# Side-chain swaps in an antibody Fv against carbon monoxide dehydrogenase

The starting design was an antibody Fv modelled against a mostly β-strand surface of Vulcanisaeta carbon monoxide dehydrogenase, possibly a single domain of that protein. All structures and binding changes here were computational predictions, not experimental observations.

Target: MARVHYDGSFEVDKSRDFVYNFLIDPRNIASIIPGVESVDVIDPDNFKVRASMGVGAVKGTINITAKFTEKKPPESAKVVGRGSGMQSTMDFEIGFRLEEPSSGRTKVNWYFDGNVGGLIGSMGARVLDPVAQKIVQDSVEKLRQRLS

Starting design: VH: QVQLTESGPGLVAPSQSLSITCTVSGFPFDLSGMHWVRQPPGKGLEWLVVIWHSGKKDYNSALKSRLSISKDNSKSQVFLKMNSLQTDDTAMYYCARLGWDGYWGQGTTLTVSS VL: DIELTQSPATLSVTPGDSVSLSCRASQSVDDHLHWYQQKSHESPRLLIKYATYLTSGIPSRFSGSGSGTDFTLSINSVETEDFGMYFCQQSFSLPFTFGGGTKLEIK

The two are predicted to dock like this:
């Protein structure tokens, strides 16, 4: 198992309620993540995502099952999930917490914790970290753009 | 309300090509893939191809050399082309939005006969 | 390709009976297994998605269970409109594949 952790923060000129409602809709988040092919919303807390990606020479489809495990509107939420595909598995937790430093402006604090197993996990941190960092960086930038 | 409508040639000769159009209304064309599935008379269903919302395409590998798929977002249309038809390509051809909602068209019959 | 094997091929029942239809995958599809009904001269109709989730508008007498390689569609108290073909379909890996079907017919 390769363990990965990423976190960060950014500010946007939107109210905390607006940002919260945007972030808890899986369809909005799926449009931000590179390689998403489809999103199925099962119910308000459960959703599935199909995505394609590559790590080194390994390419293919990852099927993700995800669930909101905590919703505290308009402040925070957590998602746990499991991904499988490309002879690999992933377990993860994503969370965010929102602050409103001034009226109409929101600070987003976020994190991603994951464990990657199987073929991709065996590649090790030196291969995984650059790929994961790129995906995270691109996703966060797209998110900031959608929230501007 | 959701509607998927296939339009195709009906009867073609062997070695000719098939072109089918699927026209879609009643759901956003933007977050799911559009699939083609066929069903020979009295037989089961065979998945052919998908075009994802991004334009990425995936094919049944056994048929890939003969299939092409495209779409026109402004018209909400998906197009299937299949070359080198043989009599065993005779089937009902469906377009579908597979996934949570599971919407299917009524299908269009293709008969390949001399 | 992932092969889906449905059993039985034909199931003859009287209205009011409860039945179970089986679908077995040649390798794990997790919960990415869906069930369809197809009546004569009609398009397939999605009944159950992701093994256990009932599609909106489908009667609650239909239910699904299973994960991995073994899946079951259950119909409690079959009604006359339930007769027809039933297919399973996997969406775990490409190409997507369908089972050969189970015919539910009146005894």

Residues were numbered sequentially along each chain. Heavy-chain Trp52, His53 and Lys56 gathered around target Glu37, while heavy-chain Trp100 lay along target Asp40 to Ile42. The light-chain loops met target Asp40, Ile42, Lys48, Arg50, Asn63 and Ser84.

## 1. Light-chain F92L

Light-chain Phe92, whose backbone hydrogen-bonded to target Asn63, became leucine. The variant was predicted to bind worse, so the start remained the running best. No reliable pose emerged to explain why, though the aromatic ring may have helped seat the loop.

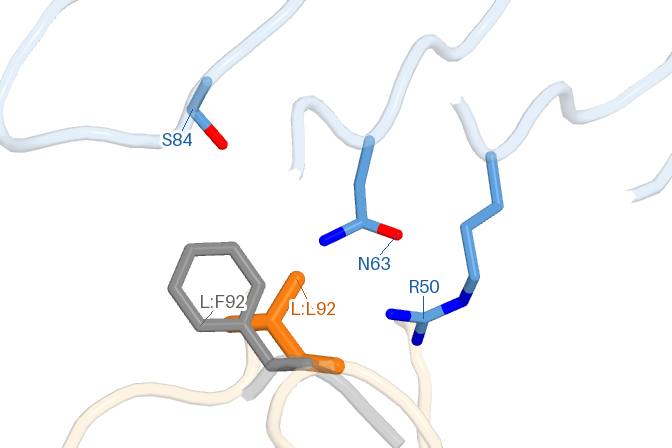
Light-chain F92L, with the old side chain gray, the new one orange, and target Arg50, Asn63 and Ser84 blue. Here and below, any dashes link polar atoms that lie close in one sampled model; the text goes by what most predictions agree on, which may be fewer bonds.

## 2. Light-chain H32Y and F92W

Light-chain His32, which rested against target Asn63, became tyrosine, and Phe92, backbone-bonded to the same residue, became tryptophan. The predicted effect was strongly positive, and both swaps were carried forward.

Tyr32 touched target Lys48 as well as Asn63. Trp92 lay against target Asn63 and Ser84, its backbone bonding to both Arg50 and Asn63. Heavy-chain Trp100 left target Ile42, met Arg27 and hydrogen-bonded to the Val39 backbone. The larger rings probably covered the strands more fully, but this round could not apportion credit between them.

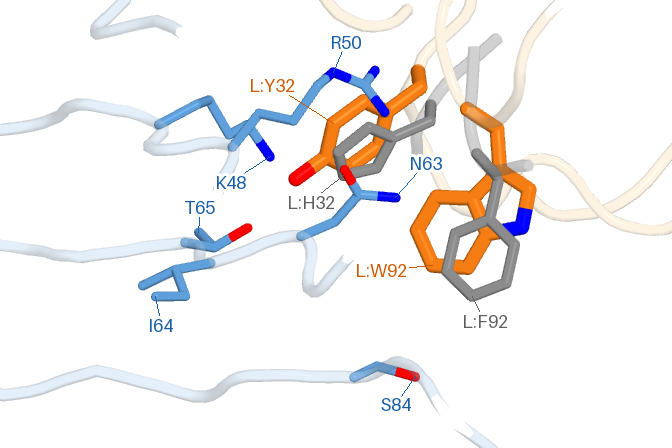
Light-chain H32Y and F92W beside target Lys48, Arg50, Asn63 and Ser84.

## 3. Light-chain D31Y and Y53F

Tyrosine replaced light-chain Asp31, the salt-bridge partner of target Lys48, and phenylalanine replaced light-chain Tyr53, which leaned on target Ile42. The pair was predicted to destabilize the complex severely and was dropped. The variant could not be placed with confidence. Losing the charge pair was a plausible cause, although neither swap was isolated here.

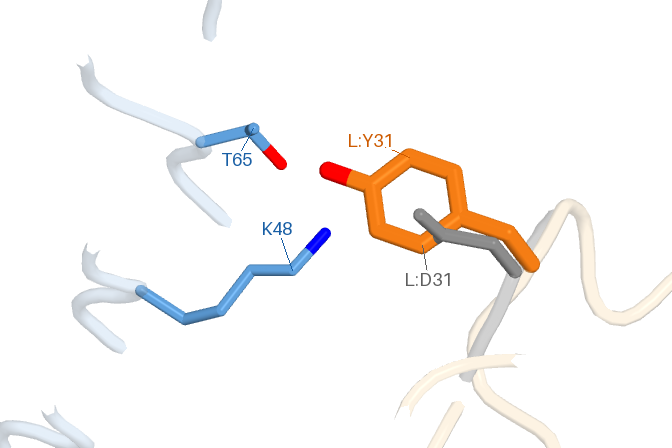
Light-chain D31Y laid onto the earlier design's pose, near target Lys48 and Thr65.

## 4. Light-chain W92Q

Light-chain Trp92 covered target Asn63 and Ser84 and made backbone hydrogen bonds to Arg50 and Asn63. With glutamine there, the design was predicted to bind far worse, and tryptophan stayed. Gln92 retained only the backbone bond to Asn63. Together with round 1, this suggested that a broad ring supplied packing and helped position the backbone.

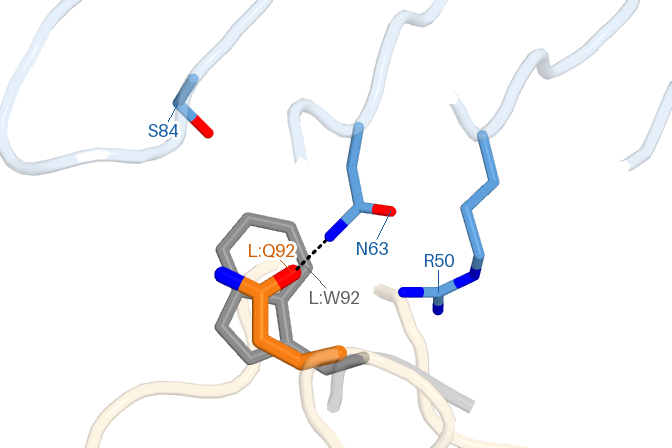
Light-chain W92Q with target Arg50, Asn63 and Ser84.

## 5. Light-chain Y50F

This swap removed the hydroxyl of light-chain Tyr50, a residue that hydrogen-bonded to target Asp40 and nestled against Asp40, Ile42 and Lys48. The predicted effect was negative, leaving the running best unchanged. Phe50 preserved the packing but lost the hydrogen bond, which pointed to the hydroxyl as a useful donor to the target's carboxylate.

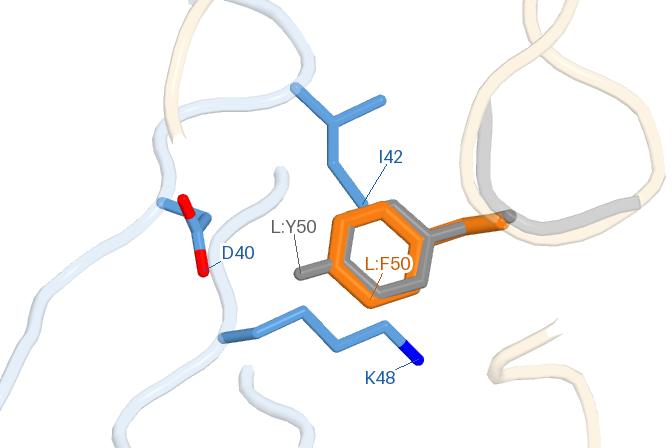
Light-chain Y50F beside target Asp40, Ile42 and Lys48.

## 6. Light-chain Y32D

Aspartate replaced light-chain Tyr32, whose ring lay against target Lys48 and Asn63. The swap was predicted to destabilize the complex greatly and was discarded. No dependable pose resulted. A carboxylate can pair with lysine, but any such attraction apparently failed to compensate for the missing ring.

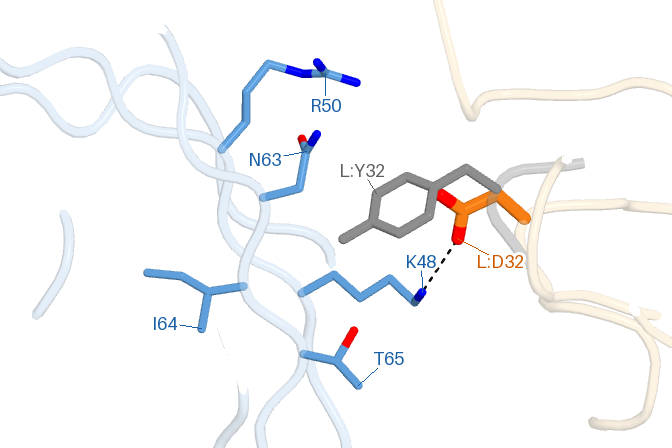
Light-chain Y32D with target Lys48, Arg50 and Asn63 to Thr65.

## 7. Light-chain D31Y

Light-chain Asp31, salt-bridged to target Lys48, became tyrosine, this time alone. The variant was predicted to bind much worse than the running best and was set aside. Its pose was uncertain, but this swap alone sufficed for a large penalty, probably by depriving Lys48 of its acidic partner. The effect of Y53F remained unknown.

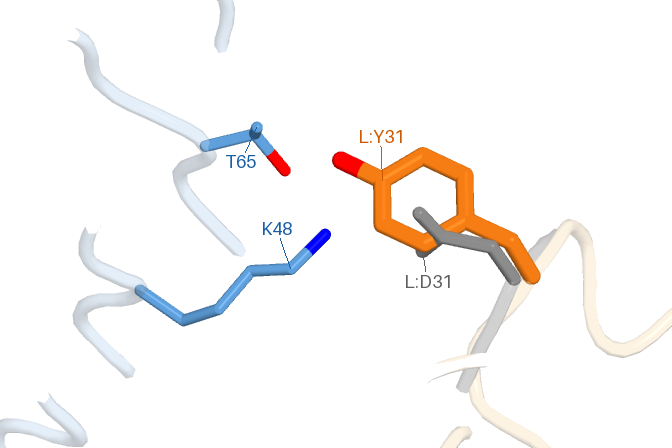
Light-chain D31Y superimposed on the earlier design's pose, with target Lys48 and Thr65.

## 8. Light-chain Y32L

Light-chain Tyr32, spanning target Lys48 and Asn63, was swapped for leucine. The predicted effect was negative, so tyrosine was retained. Leu32 still touched Asn63 but no longer met Lys48. Hydrophobicity alone seemed insufficient, as a long, flat ring could better reach the lysine side chain.

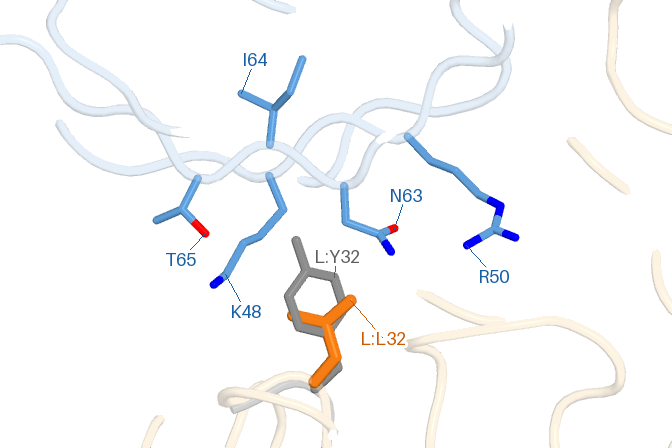
Light-chain Y32L near target Lys48, Arg50 and Asn63 to Thr65.

## 9. Heavy-chain S32G

Heavy-chain Ser32, which had no consistent contact with the target, became glycine. This swap was predicted to stabilize the complex and joined the running best.

Gly32 only grazed target Glu37 and Ser38. Heavy-chain His53 lost its contacts with target Val36 and Glu37, and heavy-chain Trp100 left target Arg27. These changes did not explain the gain, though glycine's small size and backbone freedom may have let the loop settle more comfortably.

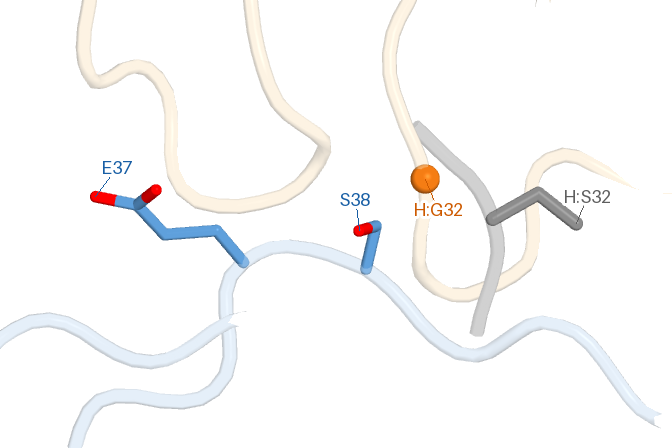
Heavy-chain S32G beside target Glu37 and Ser38.

## 10. Heavy-chain S54N

Asparagine replaced heavy-chain Ser54, another residue without a lasting target contact. Predicted binding was essentially unchanged, and serine stayed. Asn54 hydrogen-bonded to the backbone of target Val36, while heavy-chain Lys56 lost a hydrogen bond to target Ser52. The gain and loss may have cancelled.

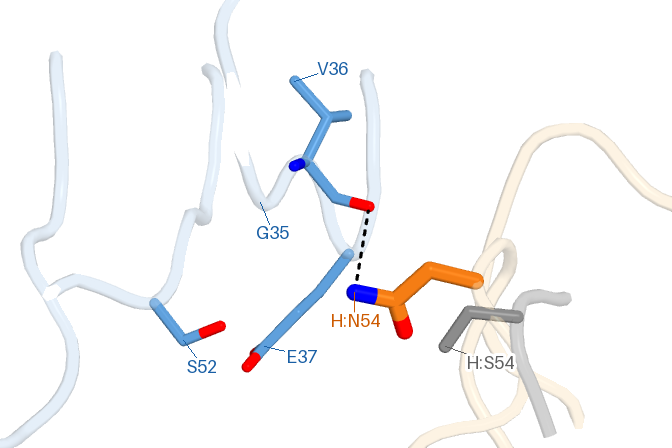
Heavy-chain S54N with target Gly35, Val36, Glu37 and Ser52.

## 11. Heavy-chain G99R and light-chain Y53H

Heavy-chain Gly99, which just brushed target Asp40, became arginine, and light-chain Tyr53, resting on target Ile42, became histidine. The variant was predicted to bind worse, and neither swap was kept.

Arg99 hydrogen-bonded to target Ser38 but brought its positive charge close to target Arg50. Light-chain His53 maintained the Ile42 contact, and heavy-chain Leu31 picked up target Ala30. Repulsion may have outweighed the additions, although a cost from the histidine could not be excluded.

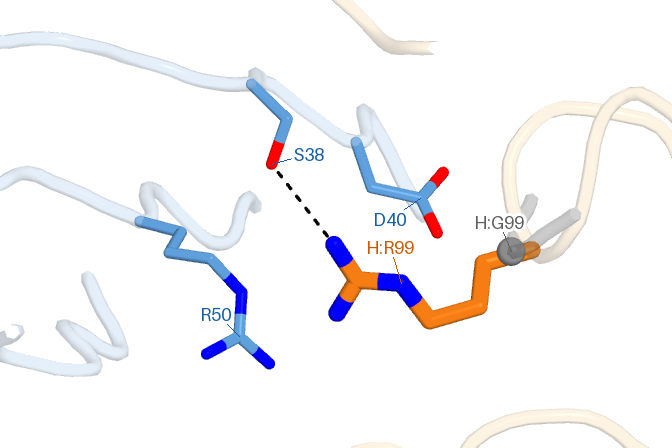
Heavy-chain G99R near target Ser38, Asp40 and Arg50.

## 12. Light-chain Y32I

Isoleucine took the place of light-chain Tyr32, which contacted target Lys48 and Asn63. The swap was predicted to destabilize the complex, and the running best stood. Like leucine, Ile32 reached only Asn63, supporting the idea that this position benefited from spanning both target residues.

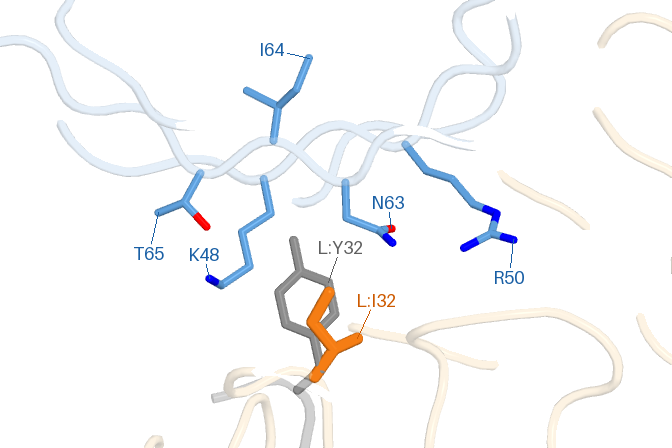
Light-chain Y32I beside target Lys48, Arg50 and Asn63 to Thr65.

## 13. Light-chain Y50R

Light-chain Tyr50, then hydrogen-bonded to target Asp40 and pressed against Asp40 and Lys48, became arginine. The predicted effect was strongly negative, and the swap was dropped. No trustworthy pose was found. Arginine could in principle pair with Asp40, but it probably sacrificed ring packing and put positive charge beside Lys48.

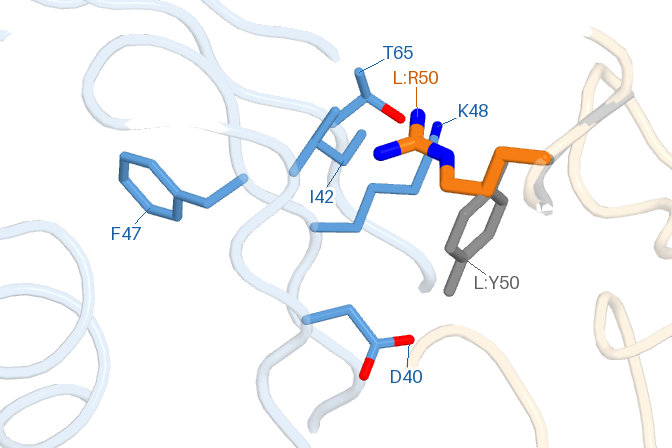
Light-chain Y50R laid onto the earlier design's pose, near target Asp40, Ile42 and Lys48.

## 14. Light-chain S91N

Light-chain Ser91, hydrogen-bonded through its backbone to target Arg50, became asparagine. The design was predicted to bind better and became the running best. Asn91 kept that bond, and heavy-chain Trp100 recovered a backbone hydrogen bond to target Asp40 seen in the starting design. The benefit may have been indirect, through adjustment of the neighbouring loops.

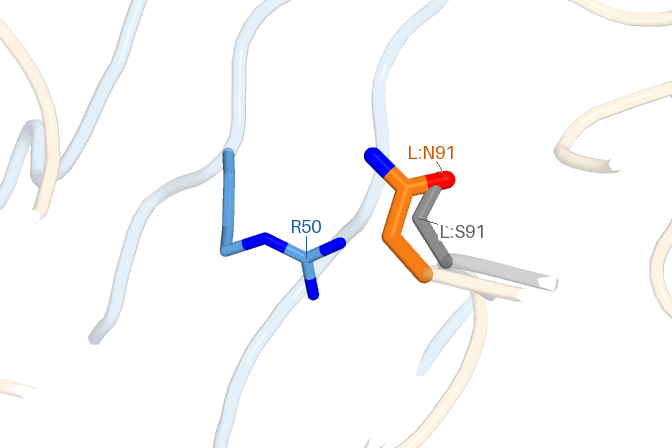
Light-chain S91N with target Arg50.

## 15. Light-chain L94T

Threonine replaced light-chain Leu94, which made no persistent target contact. The predicted effect was positive, and the swap was kept. Thr94 also lacked a steady contact, but heavy-chain His53 gained a backbone-to-backbone hydrogen bond with target Glu37, and light-chain Trp92 regained its backbone bond to target Arg50, which had lapsed. The smaller, more polar residue possibly favored a better-fitting loop shape.

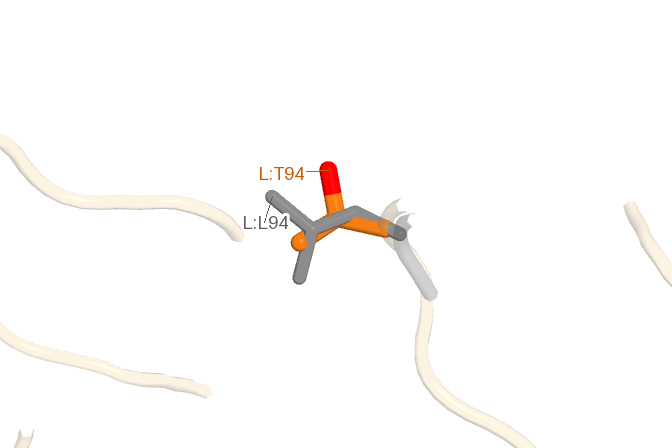
Light-chain L94T, with no target residue close enough to be drawn.

## The best design and what the target favored

The best design carried heavy-chain S32G and light-chain H32Y, S91N, F92W and L94T. It was predicted to bind far better than the start, with a confidently modelled interface.

Final design: VH: QVQLTESGPGLVAPSQSLSITCTVSGFPFDLGGMHWVRQPPGKGLEWLVVIWHSGKKDYNSALKSRLSISKDNSKSQVFLKMNSLQTDDTAMYYCARLGWDGYWGQGTTLTVSS VL: DIELTQSPATLSVTPGDSVSLSCRASQSVDDYLHWYQQKSHESPRLLIKYATYLTSGIPSRFSGSGSGTDFTLSINSVETEDFGMYFCQQNWSTPFTFGGGTKLEIK

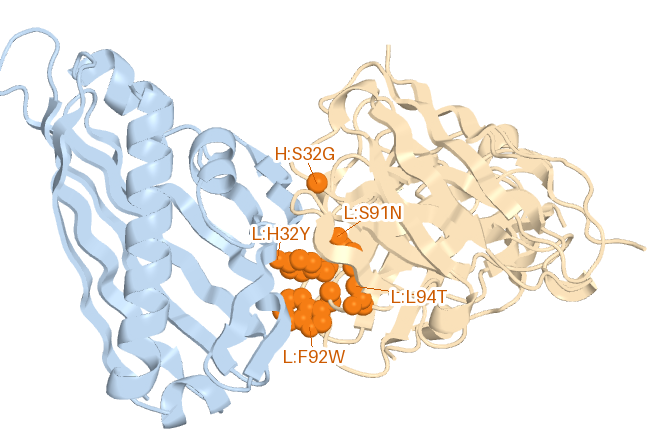
The whole final complex, with the target pale blue, the binder pale orange and side chains that differ from the start as orange spheres.

The predictions favored large light-chain aromatics across the target's strands: tyrosine at 32 spanning Lys48 and Asn63, tryptophan at 92 covering Asn63 and Ser84, and tyrosine at 50 offering its hydroxyl to Asp40. They also favored keeping acidic light-chain Asp31 opposite target Lys48. Heavy-chain Trp52, His53 and Lys56 held target Glu37, and heavy-chain Trp100 covered target Asp40 and Ile42, though alternatives to these went untested.

Glycine at heavy-chain 32, asparagine at light-chain 91 and threonine at light-chain 94 were also preferred, probably for loop fit. The predictions argued against replacing the rings at light-chain 32, 50 and 92 with non-aromatic side chains, removing the Tyr50 hydroxyl or the Asp31 charge and, less certainly, adding positive charge near target Arg50.